User: How does this starting nanobody sit on its target, a bacterial RelE/StbE family mRNA interferase toxin?

Target: MVLYKTPSFIRAAKQLIKKNPYISNDFKNTLEKLAEDPFDAQLKTHKLKGRLFGSYACSVNYEIRIIFQLIKDDDKREKIILFEGIGTHDNVY

Starting nanobody: EVQLVESGGGVVQPGGSLRLSCVASRIPRPLEAMAWYRQTPGNQRDWLATILLEGGTSYADSVKGRFTVSRDNAKNTVYLQMNSLRPEDTALYYCRDVDYNYWGQGTLVTVSS

Backbone model:
């Protein structure tokens, strides 16, 4: 999987880790798992419904979620993860 | 800061077609990820389609086969071709810069007989 981290995602992630330094290892491990398989059972990836229809969420830990899209480039045979957001359950939904 | 201006909305009969445009300006380089959304009164914005700079795309199930997103990078423009329009496609259509999370002001599409 190719990971695309938007500038807005990077800013949000840095702010979250600064406020919550204890999640740094969980965050790193989550990105590594997403790159290998976004549907790894430990990620608890699920499709979002309603206003974010077409996007996915996975768990960094009990409280923190990452929101992303899966994009296929059939010409290049690439699968791309587009990172949209990160935060607590209440702040991302 | 990035500015996004949508155009091409209007009134069309069911089964008709429209092509929306989104022109990006005040950008130092072409944006990587652009998306289309729509919104009906009293509801949040619904995602429709995303396009990457090099052509990768993704679509919401409700519009697959009817809507096509494309872009002209030389013009910093993203398009939404909408075919086989239905009354439920009536909405305000927004383009979004996913890189920096900027939105346009929207263009209104009305599908009515």
């Amino acid at each position: 999987m190719v990971l695309y981290k938007t500038p807005s995602f990077i800013r949000a992630a840095k702010q979250l880790i600064k406020k919550n330094p204890y999640i740094s290892n969980d965050f790193k491990n989550t990105l590594e798992k997403l790159a290998e398989d976004p549907f790894d059972a430990q990620l608890k990836t699920h499709k979002l419904k309603g206003r974010l229809f077409g996007s996915y969420a996975c768990s960094v830990n009990y409280e923190i979620r990452i929101i992303f899209q899966l994009i296929k480039d059939d010409d290049k045979r690439e699968k791309i993860i587009l990172f949209e957001g990160i935060g607590t359950h209440d702040n991302v939904y | 800061e990035v500015q996004l201006v949508e155009s091409g909305g209007g009134v069309v009969q069911p089964g008709g077609s429209l092509r929306l445009s989104c022109v990006a300006s005040r950008i130092p380089r072409p944006l990587e990820a652009m998306a289309w959304y729509r919104q009906t009164p009293g509801n949040q914005r619904d995602w429709l389609a995303t396009i990457l700079l090099e052509g990768g795309t993704s679509y919401a199930d409700s519009v697959k086969g009817r809507f096509t997103v494309s872009r002209d990078n030389a013009k910093n423009t993203v398009y939404l071709q909408m075919n086989s329009l239905r009354p439920e496609d009536t909405a305000l259509y927004y383009c979004r810069d996913v890189d920096y999370n900027y939105w346009g002001q929207g263009t209104l599409v009305t599908v009515s007989s």

Expert: The structures are predictions, and every outcome is computed from them rather than measured. Numbering runs sequentially along each chain.

The binder's E32, A33, T50, L52 and V98 cover target strand residues Y4, Q69, I71, I80 and L82. In CDR3, D99 hydrogen-bonds to the target's Y4 and S8, and joins Y100 against P7. Binder E54 and R96 form salt bridges with K76 and E84, while the framework meets the target loop around F53.

User: Is complex formation favoured by A33M+T57E?

Expert: It is predicted to be strongly disfavoured, with no reliable pose. Binder A33 rests on target L82, where methionine may be too large, though the charge added near target I71 and K72 could also matter.

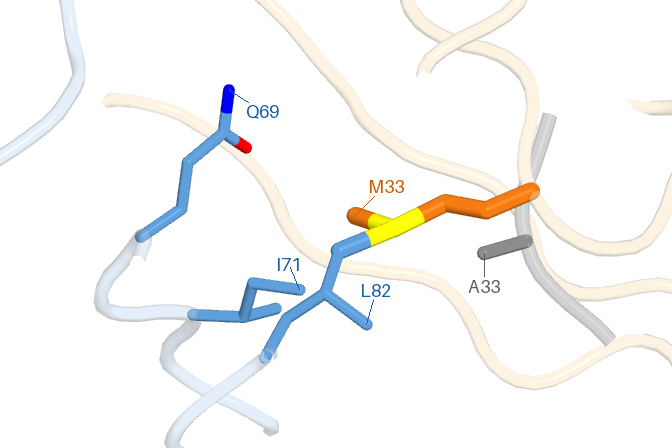
A33M near target Q69, I71 and L82, with the old side chain gray, the new one orange and target residues blue. Only one of the repeated predictions is pictured each time, with dashes for its possible hydrogen bonds; the description keeps to bonds found in a majority of the models.

User: Would you keep T50Y+N101S or drop it?

Expert: Drop it; predicted binding suffers badly and no convincing complex forms. Binder T50 hydrogen-bonds to target Q69 and lies against I71, a fit tyrosine may crowd. N101 only grazes target S8, making it the less likely cause.

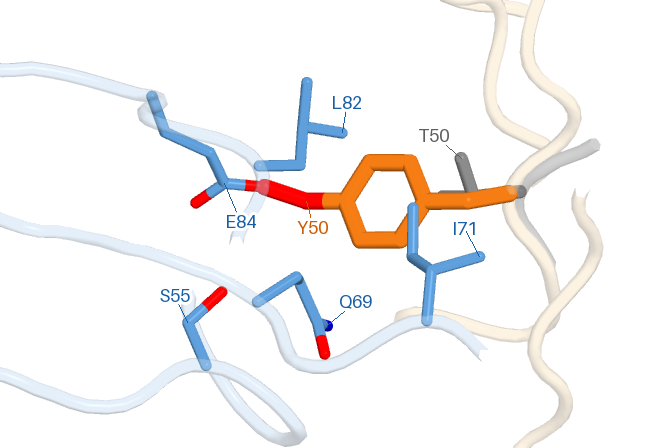
T50Y near target Q69, I71 and L82.

User: What verdict would you give T50I+D99A?

Expert: Very unfavourable; modelled binding plunges, leaving the pose uncertain. Isoleucine lacks the hydroxyl that suits target Q69, and alanine lacks the carboxylate beside target Y4 and S8. Either loss could be responsible.

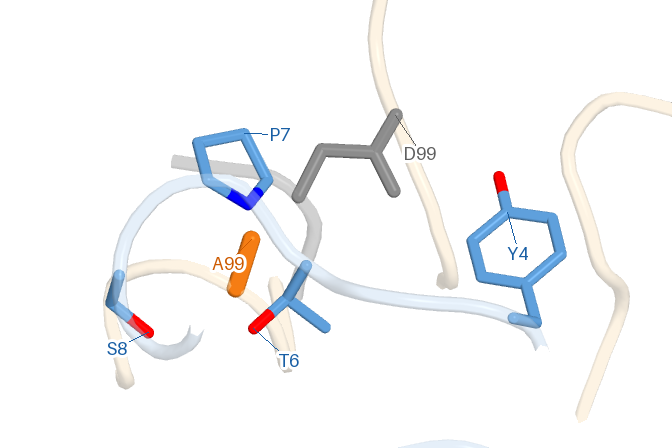
D99A near target Y4, P7 and S8.

User: Does E32I+V98Y favour the complex?

Expert: Yes, it is predicted to, and this becomes the baseline. I32 lies on target Y4 as glutamate does, but offers the ring a nonpolar partner. Y98 keeps valine's contact with target L82, reaches E84, hydrogen-bonds to Q69 and makes a backbone hydrogen bond to S8. Tyrosine's broad ring and polar tip seem suited to this mixed surface, although the replacements share the credit.

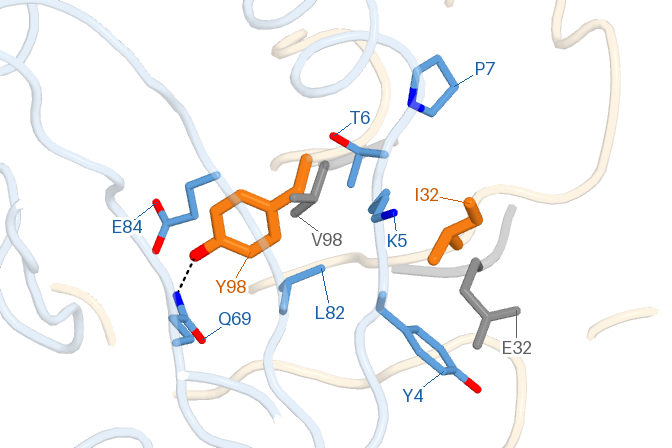
V98Y and E32I near target Y4, Q69, L82 and E84.

User: Keep G56M or drop it?

Expert: Either way; predicted binding hardly shifts, so the baseline stays. Methionine rests on target D73 and I80, where glycine only skims the surface, but binder T57 loses its backbone hydrogen bond with target K72. The effects may cancel.

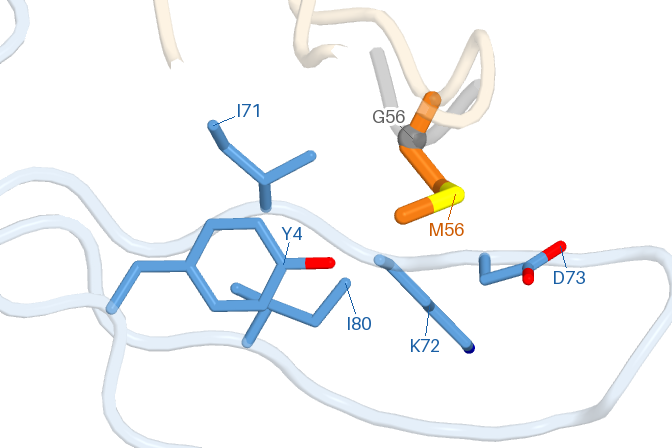
G56M near target K72, D73 and I80.

User: What is the verdict on Y98N+Y100V?

Expert: Unfavourable; computed binding falls sharply. N98 scarcely reaches target Q69, L82 and E84, and V100 leaves P7. Binder D99 gains contacts with target T6 but loses its backbone pairing with S8. Together, the two rings seem to supply coverage that shorter side chains cannot.

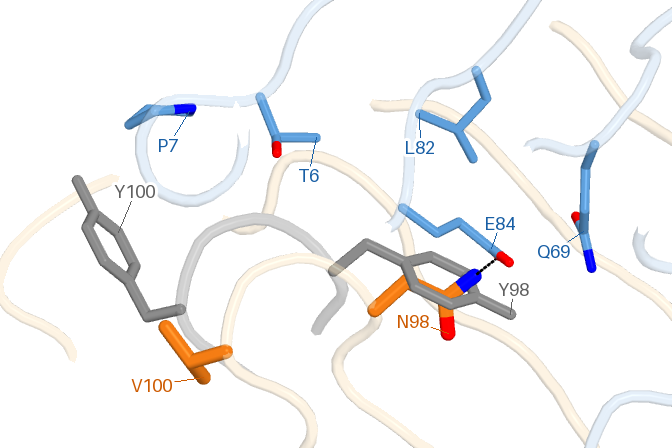
Y98N and Y100V near target P7, Q69, L82 and E84.

User: Is binding favoured or disfavoured by P28K+R29S?

Expert: Favoured in the prediction, so both carry forward. Binder R29 only brushes target P7, and neither new residue makes a lasting contact. The contacts don't explain the gain; altered CDR1 flexibility is one possibility.

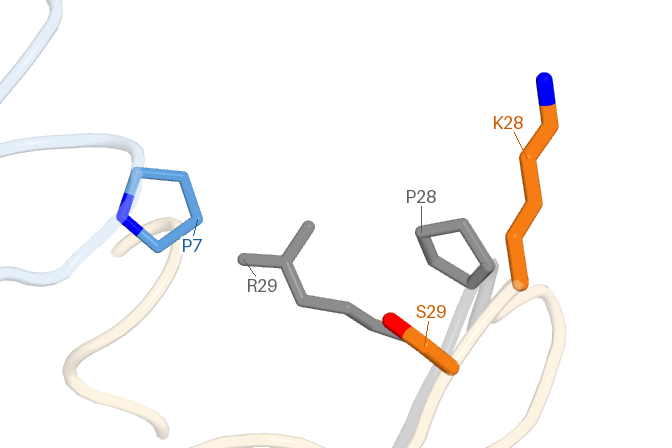
R29S and P28K near target P7.

User: Would you keep D99L+Y100F?

Expert: Drop it; binding is expected to suffer greatly, and no dependable pose emerges. The binder's aspartate and tyrosine both lie on target P7. Making them more hydrophobic may ill suit the polar S8 next door.

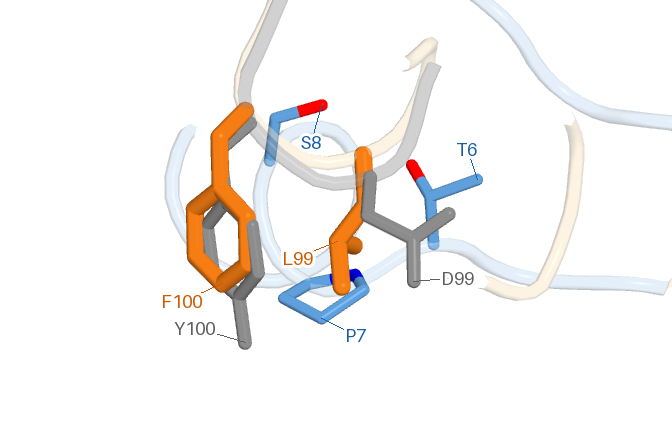
D99L and Y100F near target T6, P7 and S8, with the variant laid onto the earlier pose.

User: How would you judge L52K+N101L?

Expert: Very unfavourable; predicted binding drops and the placement is unresolved. Binder L52 nestles among target Y4, I71, I80 and L82, a greasy patch where burying lysine's charge is probably costly. The peripheral N101L may contribute.

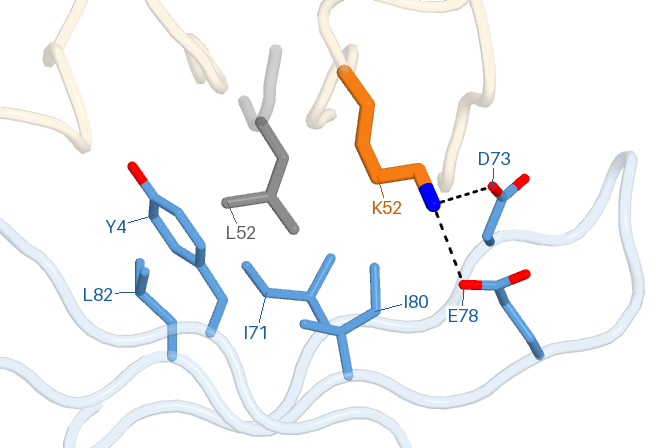
L52K near target Y4, I71, I80 and L82.

User: Does A33V+L52W favour complex formation?

Expert: No, it is heavily disfavoured in the model. V33 adds target Y4 to its L82 contact, but W52 loses I71 and L82. Binder Y98 and D99 also lose backbone hydrogen bonds to target S8, suggesting that the extra bulk disturbs CDR3.

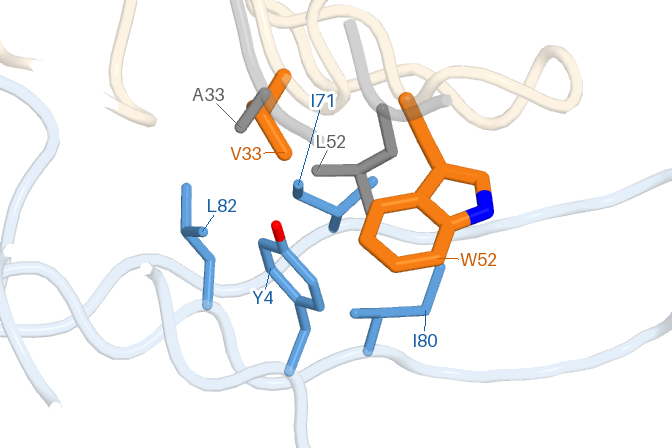
L52W and A33V near target Y4, I71, I80 and L82.

User: Keep or drop L52Y on its own?

Expert: Drop it; predicted binding is far weaker. Tyrosine retains target Y4, I71 and I80 but misses L82, and binder Y98 again loses its bond to S8. New contacts, including binder R96's salt bridge with target E84, don't compensate. This single replacement suggests that the patch prefers leucine's compact, branched shape.

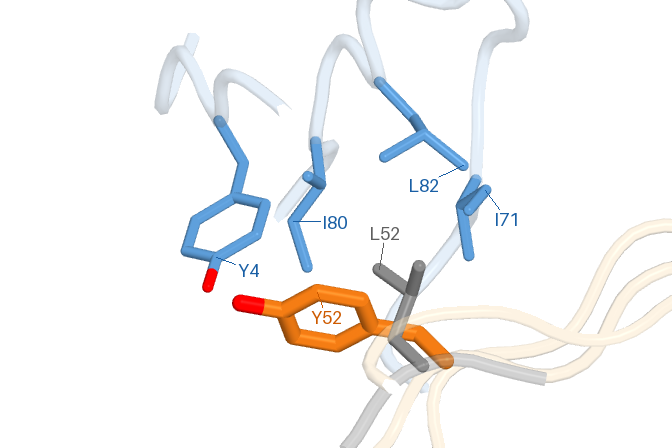
L52Y near target Y4, I71, I80 and L82.

User: What verdict does G56L+Y100L get?

Expert: Unfavourable; modelled binding falls steeply. L56 reaches target D73 and I80, but L100 gives up P7. The pose shifts, and binder T50 loses its hydrogen bond to target Q69. Since methionine is tolerated at 56, losing Y100 is a plausible cause, though unproven.

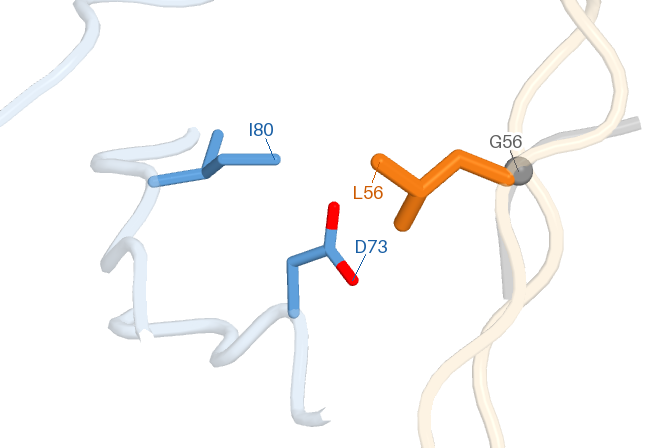
G56L near target D73 and I80, with the old binder laid onto the new pose.

User: Is the complex favoured by D99N+Y100F?

Expert: It is predicted to be strongly disfavoured. N99 preserves aspartate's contacts with target P7 and S8, while F100 only skims P7 and R11. The lost charge or hydroxyl may matter, but such modest contact changes don't fully explain the drop.

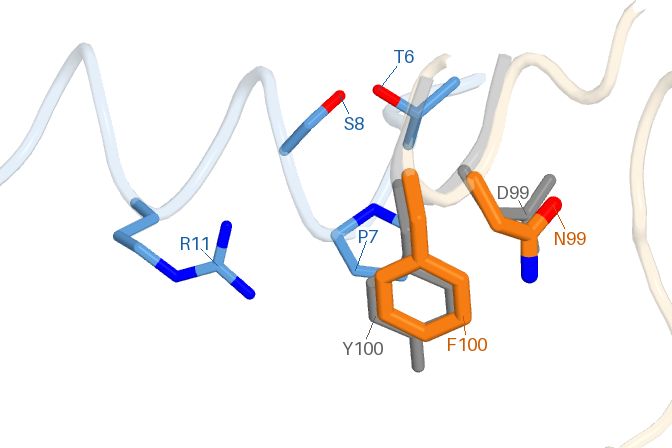
D99N and Y100F near target P7, S8 and R11.

User: Would you hold on to T50N+D99N?

Expert: Drop it; computed binding is much poorer and the nanobody docks differently. N50 stays on target I71 but trades the Q69 hydrogen bond for one to K72's backbone, and N99 leaves P7 and S8. Polarity alone seems insufficient to preserve the fit.

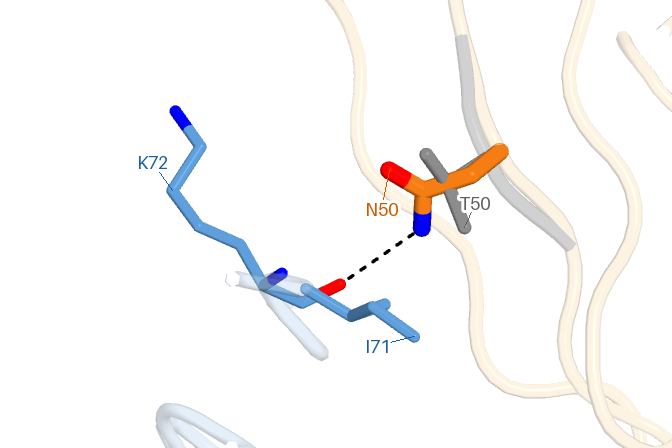
T50N near target I71 and K72, with the old binder laid onto the new pose.

User: What is your verdict on L53R?

Expert: Favourable; predicted binding rises, and it joins the baseline. Neither leucine nor arginine at binder position 53 touches the target consistently, so contacts offer no explanation. Arginine may simply suit an exposed position better.

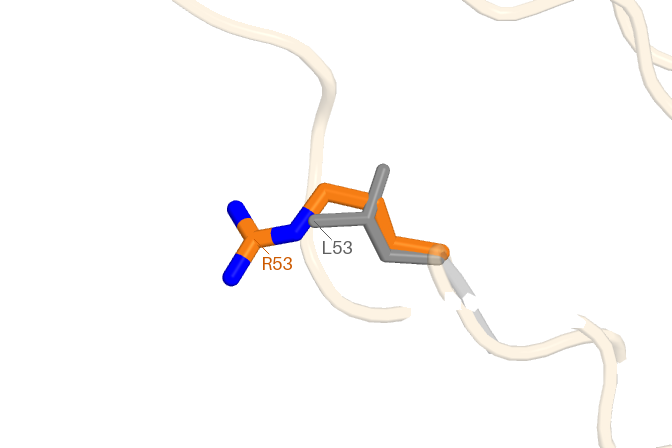
L53R, with no target residue close enough to be drawn.

User: Is binding favoured by G55S+G56T?

Expert: Disfavoured, by prediction. T56 hydrogen-bonds to target D73, while S55 loses glycine's faint touch there. Backbone hydrogen bonds from binder T57 to target K72 and from Y98 to T6 disappear. G56M loses the former without clear harm, so the latter, or a stiffer CDR2 turn, may matter more.

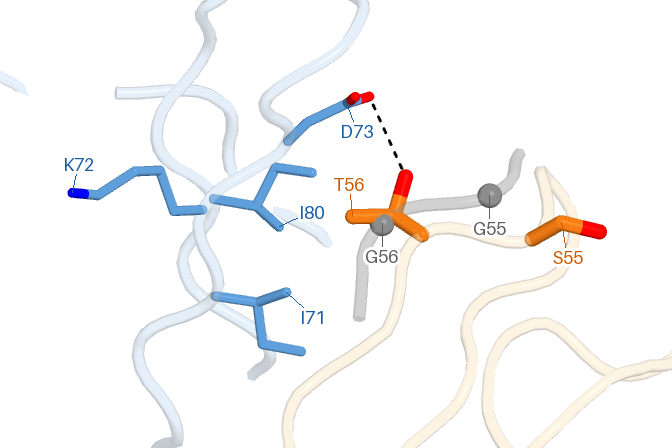
G56T and G55S near target K72, D73 and I80.

User: Keep A33G+Y98W or drop it?

Expert: Drop it; expected binding declines sharply. G33 loses target L82. W98 still covers L82 and E84 but lacks tyrosine's hydrogen bonds to Q69 and T6. Both the missing methyl and the altered ring could hurt.

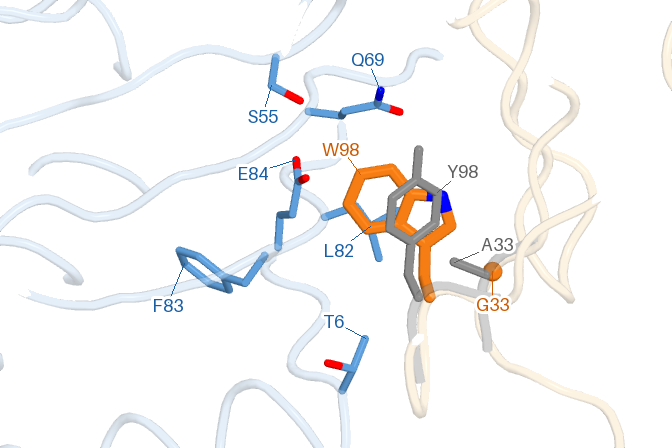
Y98W and A33G near target T6, Q69, L82 and E84.

User: What verdict would you give G56K+D99V?

Expert: Very unfavourable; predicted binding falls and no trustworthy pose remains. Lysine adds charge near target K72 and D73, while valine replaces the aspartate at P7 and S8. Every variant replacing binder D99 fares badly, which implicates it, though none changes it alone.

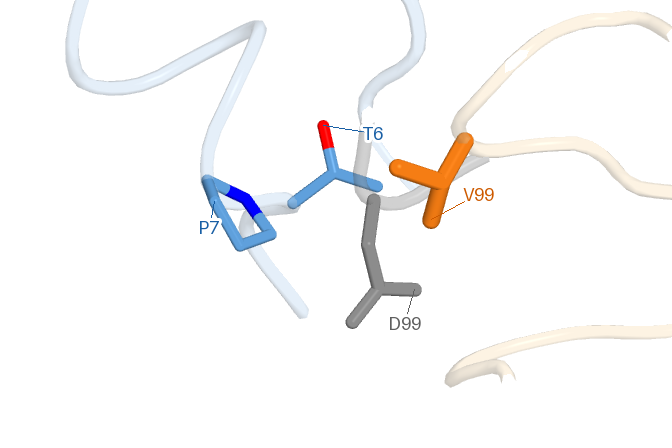
D99V near target T6 and P7.

User: Which design is best overall?

Expert: The one carrying P28K+R29S+E32I+L53R+V98Y, with a confidently modelled interface and far better predicted binding than the start.

Final nanobody: EVQLVESGGGVVQPGGSLRLSCVASRIKSPLIAMAWYRQTPGNQRDWLATILREGGTSYADSVKGRFTVSRDNAKNTVYLQMNSLRPEDTALYYCRDYDYNYWGQGTLVTVSS

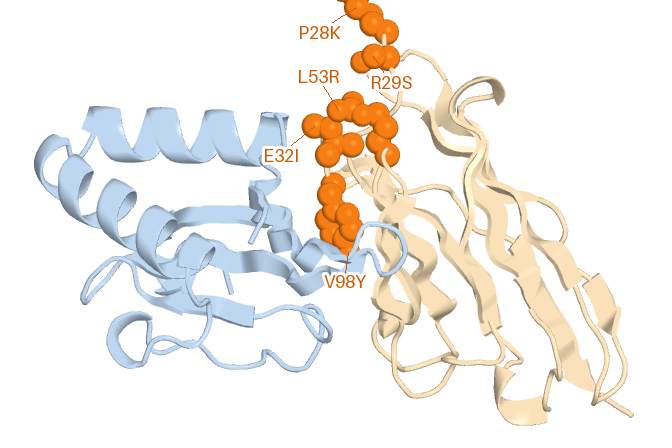
The whole final complex, with the target pale blue, the binder pale orange and side chains that differ from the start as orange spheres.

User: What does this target want from a binder?

Expert: The predictions favour compact nonpolar side chains on the target's Y4, I71, I80 and L82 patch, supplied by binder I32, A33 and L52. Target Q69 suits the hydroxyls of T50 and Y98, with Y98 also covering L82 and E84. At target T6 through S8, they favour CDR3 backbone hydrogen bonds, with D99 and Y100 against P7. Framework Q44 and W47 hold the target loop from G50 to G54, and binder E54 and T57 bond to Y4 and K72, though Q44, W47 and E54 are never varied.

Away from the contacts, the predictions favour R53 and the K28 and S29 pair. They argue against rings or charge at binder position 52, resizing A33, and replacing T50, Y98, D99 or Y100, although much of that evidence comes from paired replacements. Extra contacts from position 56 bring no predicted gain.